Antibody Fv variants against a Sphingobacteriaceae response regulator receiver protein

The starting design was an antibody Fv that sat across helices and loops of a response regulator receiver protein from Sphingobacteriaceae. Its heavy chain covered an acidic loop, the helix that follows and a neighbouring strand, while its light chain gathered around a loop bearing an arginine and a tryptophan.

Target sequence: MTKKKTMLYVEDDSEMQGLIMDILDYEGIEVIMDTGKNLYRLLDEHEVGMILMDENLRWCQGSDLCKQLKSLSNYQHVPVIMISGLWDIPSIALECGADGYIRKPFDMYDIMSTINLHYAHS

Starting design: VH: QVQLVESGGGVVQPGRSLRLSCAASGFNFRYSELHWVRQAPGKGLEWVAVIESNPKIKSYIESVKGRFTISRDNSKNTLYLQMNSLRVEDTAVYYCALRRLVFVQSSFNWGQGTLVTVSS VL: DVVMTQSPLSLAVTLGQPASISCRSTQSVKYNGGINQLNWFQQRPGQSPRRLIYKASDRDSGVPDRFSGSESGTDFTLKISRVEAEDVGLYYCMQDLHDPETFGQGTKVEIK

A model of the two together, with the target as the first chain:
């Protein structure tokens, strides 16, 4: 096994945090959670291999954060996967430059298949 | 139902230490944003510190930096405030507070407070 | 630090009449031009605070609809459309975007 990279999960709903963290912990993935407020500090402090980003954050829309990240040369290389129940999440993900999306409702296979796809590309 | 119960307050002399605890129940403690807020007698509310679900993400008001430490023990569902080098101006009721969002419902819950009196 | 300035600091209101409390911040409390991170709290005599309003205008669960919040730039207003006896107490605005989080000075509401 090679070095596992840390995943950054951006979400502020405590039930969604618990659900997704349980899935990722079960799969043995190291995860850092954030509500979106500390995004850049955490990216600077950790070797982050992927961001899972909820669209609806207390501060702003996650797609706005994704667009900002993809406009910055220091961060644009980090894969961003959007998570949303919105019907138009494919269009939102494309417009903000996300590398993929996961539609709610989802299961463990939805999350893991998306993660594995991007490991295969990077 | 969310419950937050503070303890550890008391009367101490300046320069001494106290540790406040906040026992929590009725929510997923691990994925929570927890605060200490204080209120000096007859005065307004003053935010003191926060710890996020990532316990490395902490913040304090300037007047307590280097003296107070916020921490959490997720195995015991308990929030702490270690207060060192206490001063008379730290005299206040200390509240434990919780911010959370559960699906579509936002809430901000408060404990009943614990009194800390710093006097010689 | 972001300073939150409330006015008035004391307000005597006739029962059944409206009341209005202003709060001004020294800087924007919107994250990246997004949503205002402005809260209103009520503290009845002898009780812990409770949140009335978050995001400048969203009512918290169980808060009567006579309470409303509004915003204009960095100016925020809490309104009580008809003051009731149980509305006596202290009211605080608070911003929770900038570190440290900061409260206004408080407004004491009384029945005259």
């Amino acid at each position: 096994m090679t070095k596992k990279k840390t995943m950054l999960y951006v979400e502020d709903d405590s039930e969604m945090q618990g659900l997704i963290m349980d899935i990722l912990d079960y799969e043995g993935i190291e995860v850092i959670m954030d509500t979106g407020k500390n995004l850049y500090r955490l990216l600077d402090e950790h070797e982050v291999g992927m961001i899972l980003m909820d669209e609806n954050l207390r501060w702003c829309q996650g797609s706005d954060l994704c667009k900002q990240l993809k406009s910055l040369s220091n961060y644009q290389h980090v894969p961003v996967i959007m998570i949303s129940g919105l019907w138009d999440i494919p269009s939102i993900a494309l417009e903000c430059g996300a590398d993929g999306y996961i539609r709610k409702p989802f299961d463990m296979y939805d999350i893991m298949s998306t993660i594995n796809l991007h490991y295969a590309h990077s | 139902q969310v419950q937050l119960v503070e303890s550890g307050g008391g009367v101490v002399q300046p320069g001494r230490s106290l540790r406040l605890s906040c026992a929590a129940s009725g929510f997923n403690f691990r994925y929570s944003e927890l605060h200490w807020v204080r209120q000096a007698p007859g005065k307004g509310l003053e935010w003191v510190a926060v710890i996020e679900s990532n316990p490395k993400i902490k913040s304090y008001i300037e007047s307590v930096k280097g003296r107070f430490t916020i921490s959490r023990d997720n195995s015991k569902n308990t929030l702490y405030l270690q207060m060192n080098s206490l001063r008379v101006e730290d005299t206040a009721v200390y509240y434990c507070a919780l911010r959370r969002l559960v699906f579509v419902q936002s809430s901000f819950n408060w404990g009943q407070g614990t009194l800390v009196t710093v006097s010689s | 630090d972001v300073v939150m300035t409330q006015s008035p600091l004391s307000l005597a209101v006739t029962l059944g009449q409206p009341a209005s409390i202003s709060c001004r911040s020294t800087q924007s409390v919107k994250y990246n031009g997004g949503i205002n991170q402005l809260n209103w709290f009520q503290q009845r005599p002898g009780q812990s605070p409770r949140r009335l309003i978050y995001k400048a205008s969203d009512r918290d669960s169980g808060v009567p609809d006579r309470f409303s919040g509004s915003e204009s730039g960095t100016d925020f207003t809490l309104k009580i459309s008809r003051v009731e006896a149980e509305d006596v107490g202290l009211y605080y605005c608070m911003q929770d975007l900038h570190d440290p989080e900061t409260f206004g000075q408080g407004t004491k509401v009384e029945i005259k």

All structures and outcomes here were computed from predicted models of the interface, not measured. Numbering is sequential along each chain and follows no antibody scheme.

Heavy-chain Y31 rested on target S14, Q17, G18, M21 and M33, and CDR-H3 ran along target D12 to E15. Heavy-chain E33 and light-chain D96 formed salt bridges with target R58, and several light-chain residues surrounded target W59.

Round 1. Heavy-chain N54->Y and R99->E replaced an asparagine that grazed target I32, M33 and L42 and an arginine lying against target R58. The variant ranked lower than the start, which remained the running best. No reliable pose emerged, so the contacts could not show why offering R58 an opposite charge was not enough.

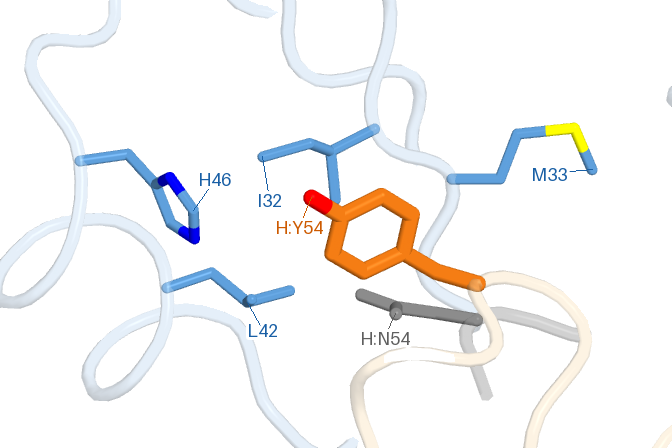
Heavy-chain N54->Y, with the old side chain gray, the new one orange, and target I32, M33, L42 and H46 blue. Each close-up shows one of several predicted models, with close polar atoms joined by dashes; the text counts only contacts that most of the models share.

Round 2. Heavy-chain R99->Y changed only the CDR-H3 arginine beside target R58. It outperformed the start in silico by a wide margin and became the running best. The tyrosine also lay against R58, probably relieving repulsion between two positive charges while giving the target arginine a flat ring to rest on.

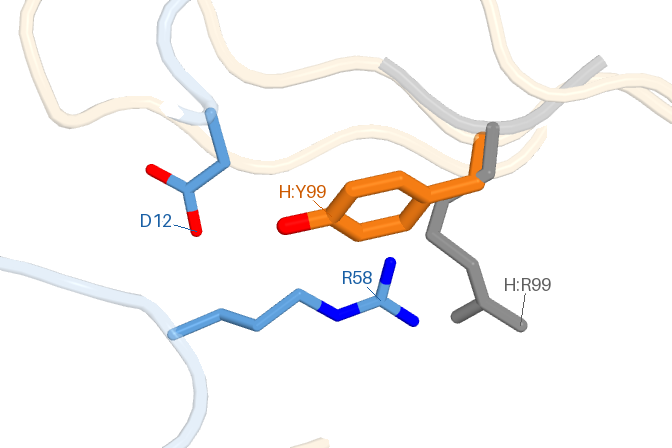
Heavy-chain R99->Y beside target D12 and R58.

Round 3. Heavy-chain L101->R and V102->T came with light-chain Q37->L. The leucine had contacted target D12 and D13 and hydrogen-bonded through its backbone to S14, while the valine skimmed target D13 to E15. The glutamine had bonded to the target R58 backbone and touched W59. The combination ranked far below the running best. It could not be placed with confidence; losing the glutamine's hydrogen bond was one possible cause among several.

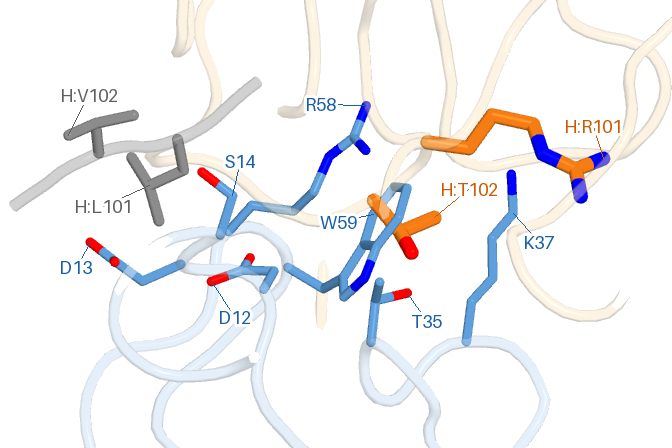
Heavy-chain L101->R and V102->T, overlaid on the earlier pose near target D12, D13, S14 and R58.

Round 4. Heavy-chain L101->P alone replaced the leucine lying along target D12 to S14. This was predicted to destabilize the complex greatly. The pose was uncertain, but proline lacks a backbone NH and restricts loop shape, so it plausibly disrupted the pairing with target S14.

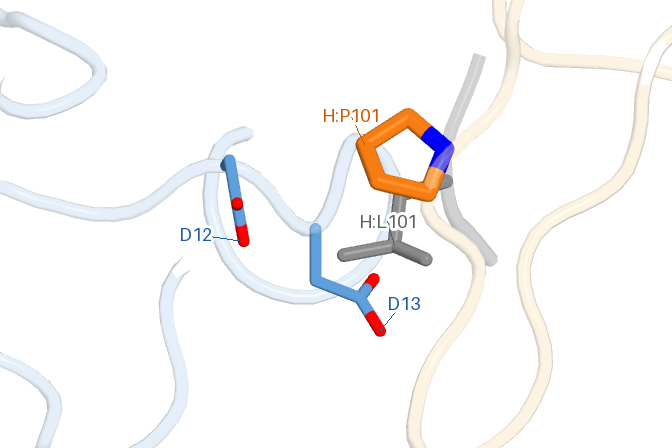
Heavy-chain L101->P beside target D12 and D13.

Round 5. Heavy-chain I57->W and F103->L altered residues resting on target N38 and E15, respectively. The pair underperformed the running best in silico. The tryptophan extended to target R41 and L42, but the leucine lost E15, and light-chain D96 lost a hydrogen bond to target K37. These losses may have outweighed the gains, which included a salt bridge from heavy-chain K56 to target E45.

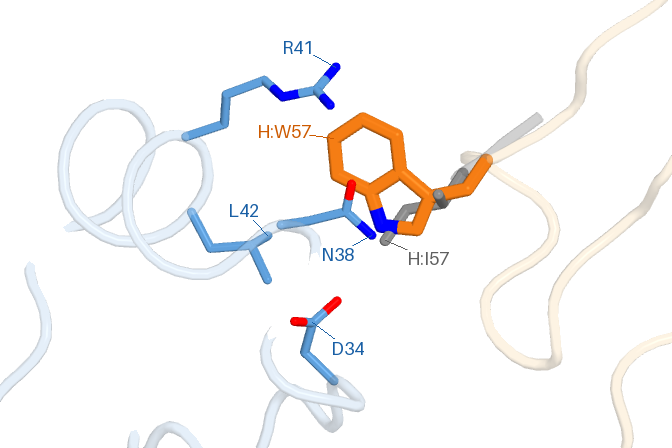
Heavy-chain I57->W among target D34, N38, R41 and L42.

Round 6. Heavy-chain L101->K, beside target D12 and D13, was paired with light-chain N32->L, whose asparagine had hydrogen-bonded to target Q68. The design ranked higher, and both replacements were carried forward. The lysine kept the backbone pairing with target S14, formed a salt bridge with D12 and bonded to the backbone of target N56. The leucine settled against target C60, L65 and Q68, although light-chain I35 lost its hold on W59. Either charge pairing or broader packing could have supplied the gain.

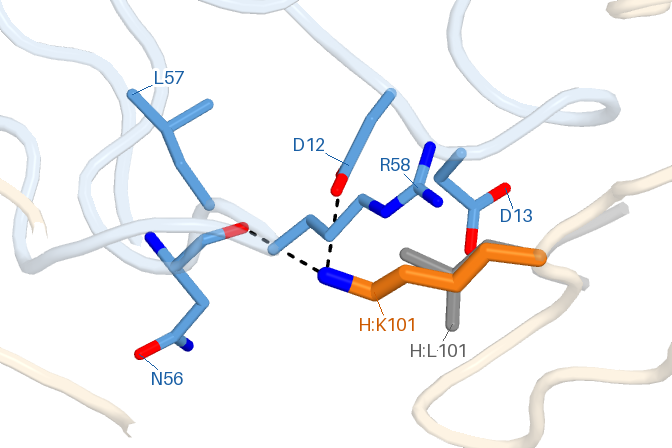
Heavy-chain L101->K with target D12, D13, N56 and R58.

Round 7. Heavy-chain Y99->D and light-chain Y31->H replaced two tyrosines, the first against target R58 and the second against target W59, C60 and L65. The result ranked far lower than the running best. There was no dependable pose, though removing two large rings around the same target loop likely cost packing.

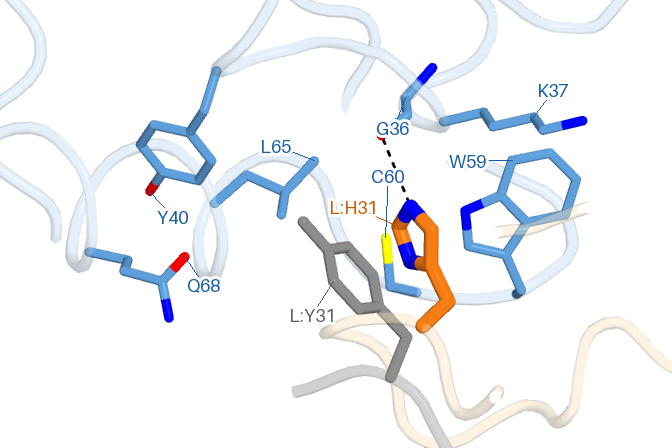
Light-chain Y31->H near target K37, W59, C60 and L65.

Round 8. Heavy-chain I57->Y, Y99->D and K101->N changed residues contacting target N38, R58 and D12, respectively. Together they were predicted to destabilize the complex severely. With no trustworthy pose the cause stayed open, but loss of the heavy-chain tyrosine was shared with round 7.

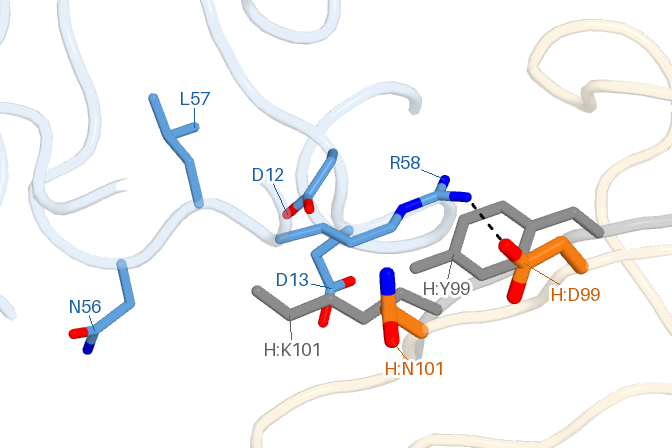
Heavy-chain K101->N and Y99->D near target D12, D13 and R58.

Round 9. Heavy-chain K56->N and V104->G replaced residues that only brushed target R41 and D13, respectively. This variant outperformed the running best in silico and took its place. Each new residue made a backbone hydrogen bond to that same neighbour, while light-chain L32 slipped off target Q68. Asparagine and glycine tolerate unusual backbone angles, which may have let the loops fit more closely.

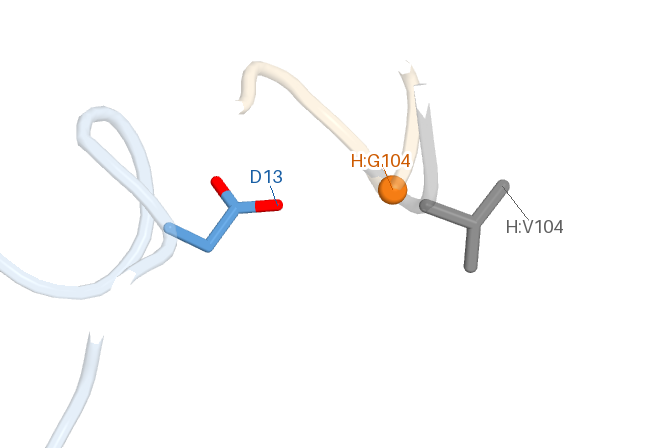
Heavy-chain V104->G beside target D13.

Round 10. Heavy-chain V102->K and F103->H changed two residues leaning on target E15. The ranking was essentially unchanged, and neither was kept. Both new side chains still met E15, and the backbone bond to target D13 survived, suggesting some tolerance at these positions.

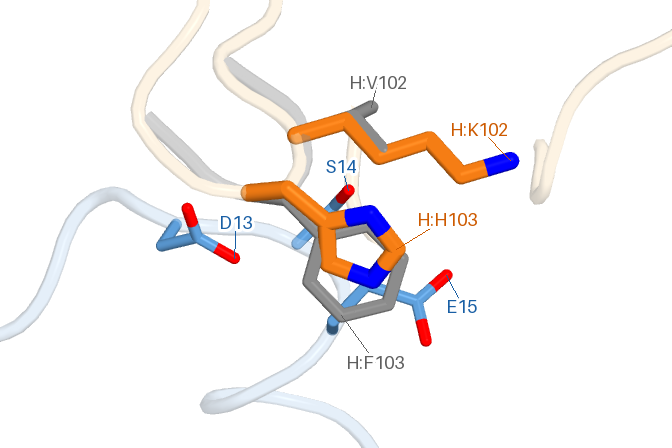
Heavy-chain F103->H and V102->K along target D13, S14 and E15.

Round 11. Heavy-chain N54->D and light-chain K55->D replaced an asparagine bonded to the target M33 backbone and a lysine at the edge of target R58. The design ranked lower than the running best. Neither aspartate held a steady contact, and heavy-chain N56 and I57 lost their contacts with target R41 and N38. Aspartate cannot donate a side-chain hydrogen bond as asparagine does, which may have loosened CDR-H2.

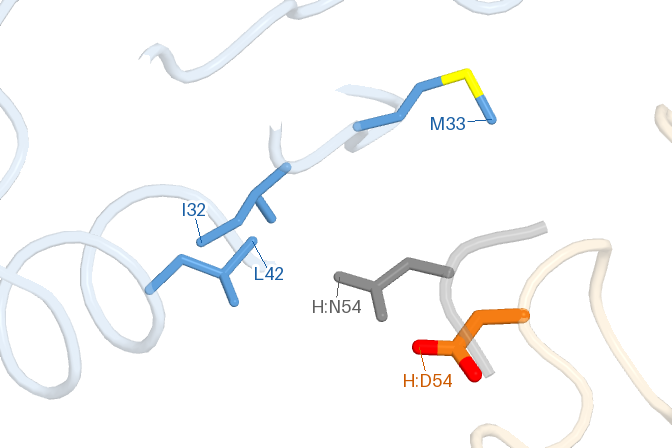
Heavy-chain N54->D near target I32, M33 and L42.

Round 12. Heavy-chain K101->N came with light-chain Y31->M and I35->P. The lysine had formed a salt bridge with target D12, the tyrosine had covered target W59, C60 and L65, and the isoleucine had grazed W59. The set was predicted to stabilize the complex and became the running best. Heavy-chain N101 and Y99 both hydrogen-bonded to target D12, and the S14 pairing persisted. The methionine retained target W59 and C60, the proline made little contact, and light-chain L32 reached target D64 and Q68. The hydrogen bonds may have compensated for the salt bridge, though no replacement was isolated.

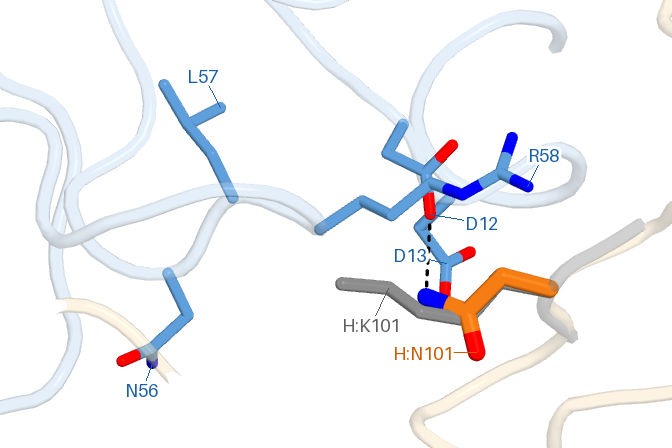
Heavy-chain K101->N with target D12, D13, N56 and R58.

Round 13. Heavy-chain N56->L and light-chain P35->R changed a residue bonded through its backbone to target R41 and one skimming target R58 and W59. The variant ranked about level with the running best, which was retained. The R41 bond remained and the new arginine only brushed W59, so neither side chain seemed to contribute much directly.

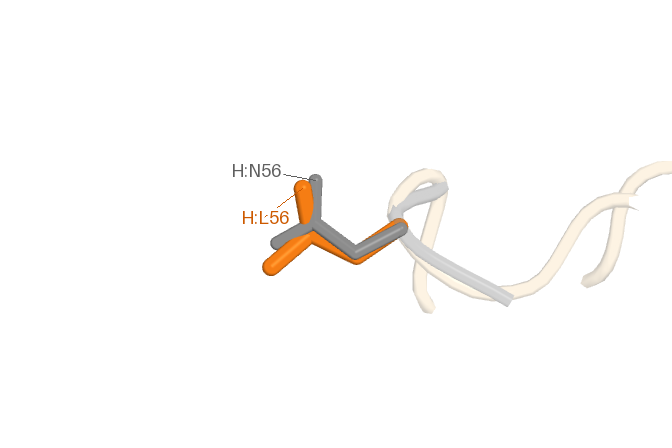
Heavy-chain N56->L, with no target residue close enough to be drawn.

Round 14. Heavy-chain S53->N, Y99->S and R100->A were combined. The serine had lightly touched target Q17 and M33, and the arginine target S14, while the tyrosine engaged target D12 and R58. In silico, the variant underperformed the running best heavily. The new asparagine bonded to Q17 and the new serine to R58, while the alanine made no steady contact. Added hydrogen bonds apparently could not replace the ring and its link to D12.

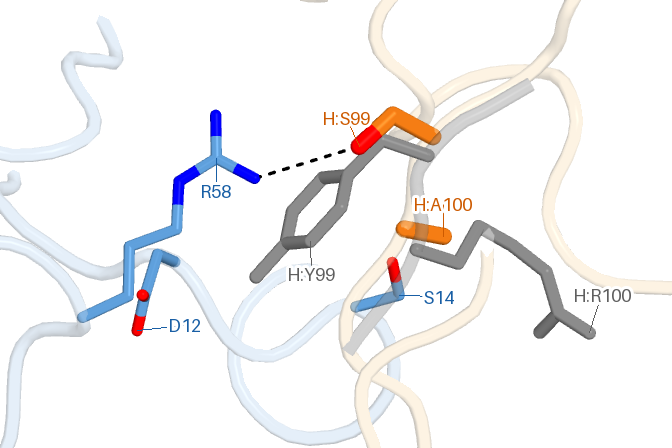
Heavy-chain Y99->S and R100->A near target D12, S14 and R58.

Round 15. Heavy-chain Y99->D and N101->Q changed both hydrogen-bond partners of target D12, and light-chain P35->Y changed the proline skimming target R58 and W59. This ranked far below the running best. The aspartate formed a salt bridge with R58, and the new tyrosine lay along R58 to C60. However, both D12 hydrogen bonds disappeared, as did CDR-H2 contacts with target N38 and R41. Charge pairing seemed a poor substitute for the heavy-chain tyrosine, though the other replacements may have contributed.

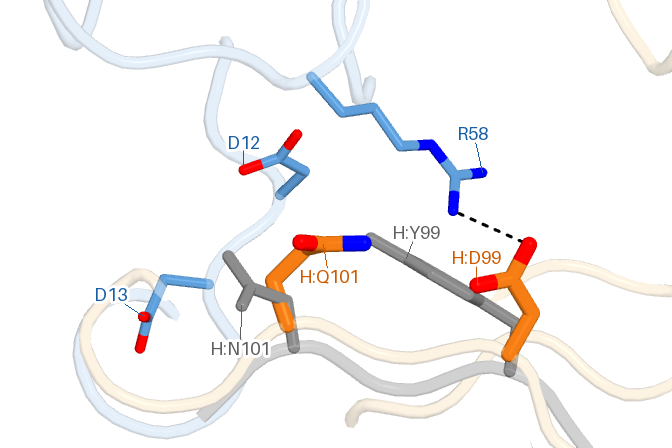
Heavy-chain N101->Q and Y99->D beside target D12, D13 and R58.

Round 16. Heavy-chain E33->Q and Y99->R, with light-chain D96->K, replaced both acids paired with target R58 and the ring against it. A large destabilization was predicted relative to the running best. No credible pose was found, but surrounding R58 with positive charges while removing its salt bridges would be expected to repel it.

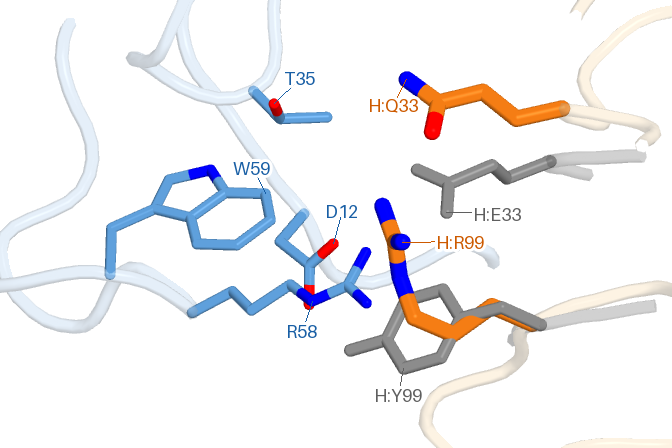
Heavy-chain Y99->R and E33->Q, overlaid on the earlier pose near target D12, T35, R58 and W59.

The best design overall came from round 12 and ranked far higher than the start, with a confidently predicted interface. It carried heavy-chain K56->N, R99->Y, L101->N and V104->G, and light-chain Y31->M, N32->L and I35->P.

Final design: VH: QVQLVESGGGVVQPGRSLRLSCAASGFNFRYSELHWVRQAPGKGLEWVAVIESNPNIKSYIESVKGRFTISRDNSKNTLYLQMNSLRVEDTAVYYCALYRNVFGQSSFNWGQGTLVTVSS VL: DVVMTQSPLSLAVTLGQPASISCRSTQSVKMLGGPNQLNWFQQRPGQSPRRLIYKASDRDSGVPDRFSGSESGTDFTLKISRVEAEDVGLYYCMQDLHDPETFGQGTKVEIK

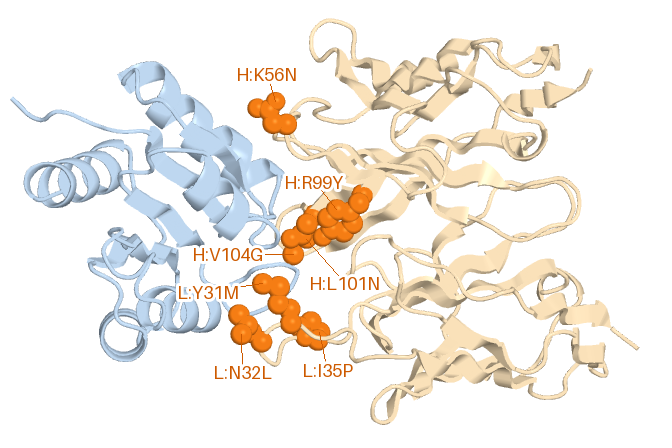
The final complex, with the target pale blue, the binder pale orange, and side chains that differ from the start as orange spheres.

The predictions favored enclosing target R58 with acids at heavy-chain 33 and light-chain 96 and a tyrosine at heavy-chain 99, the only improvement traced to a single replacement. Along target D12 to S14, they favored intact CDR-H3 backbone bonds, in designs with asparagine or lysine at heavy-chain 101 and glycine at 104. Around target W59 to Q68, the higher-ranked designs had hydrophobic side chains at light-chain 31 and 32 and kept light-chain Q37 and L97. They also kept heavy-chain Y31 against the target helix and heavy-chain N54 bonded to the strand. The models argued against proline at heavy-chain 101, against a charged or small residue at heavy-chain 99, and against adding peripheral contacts at the expense of those with target D12 and R58.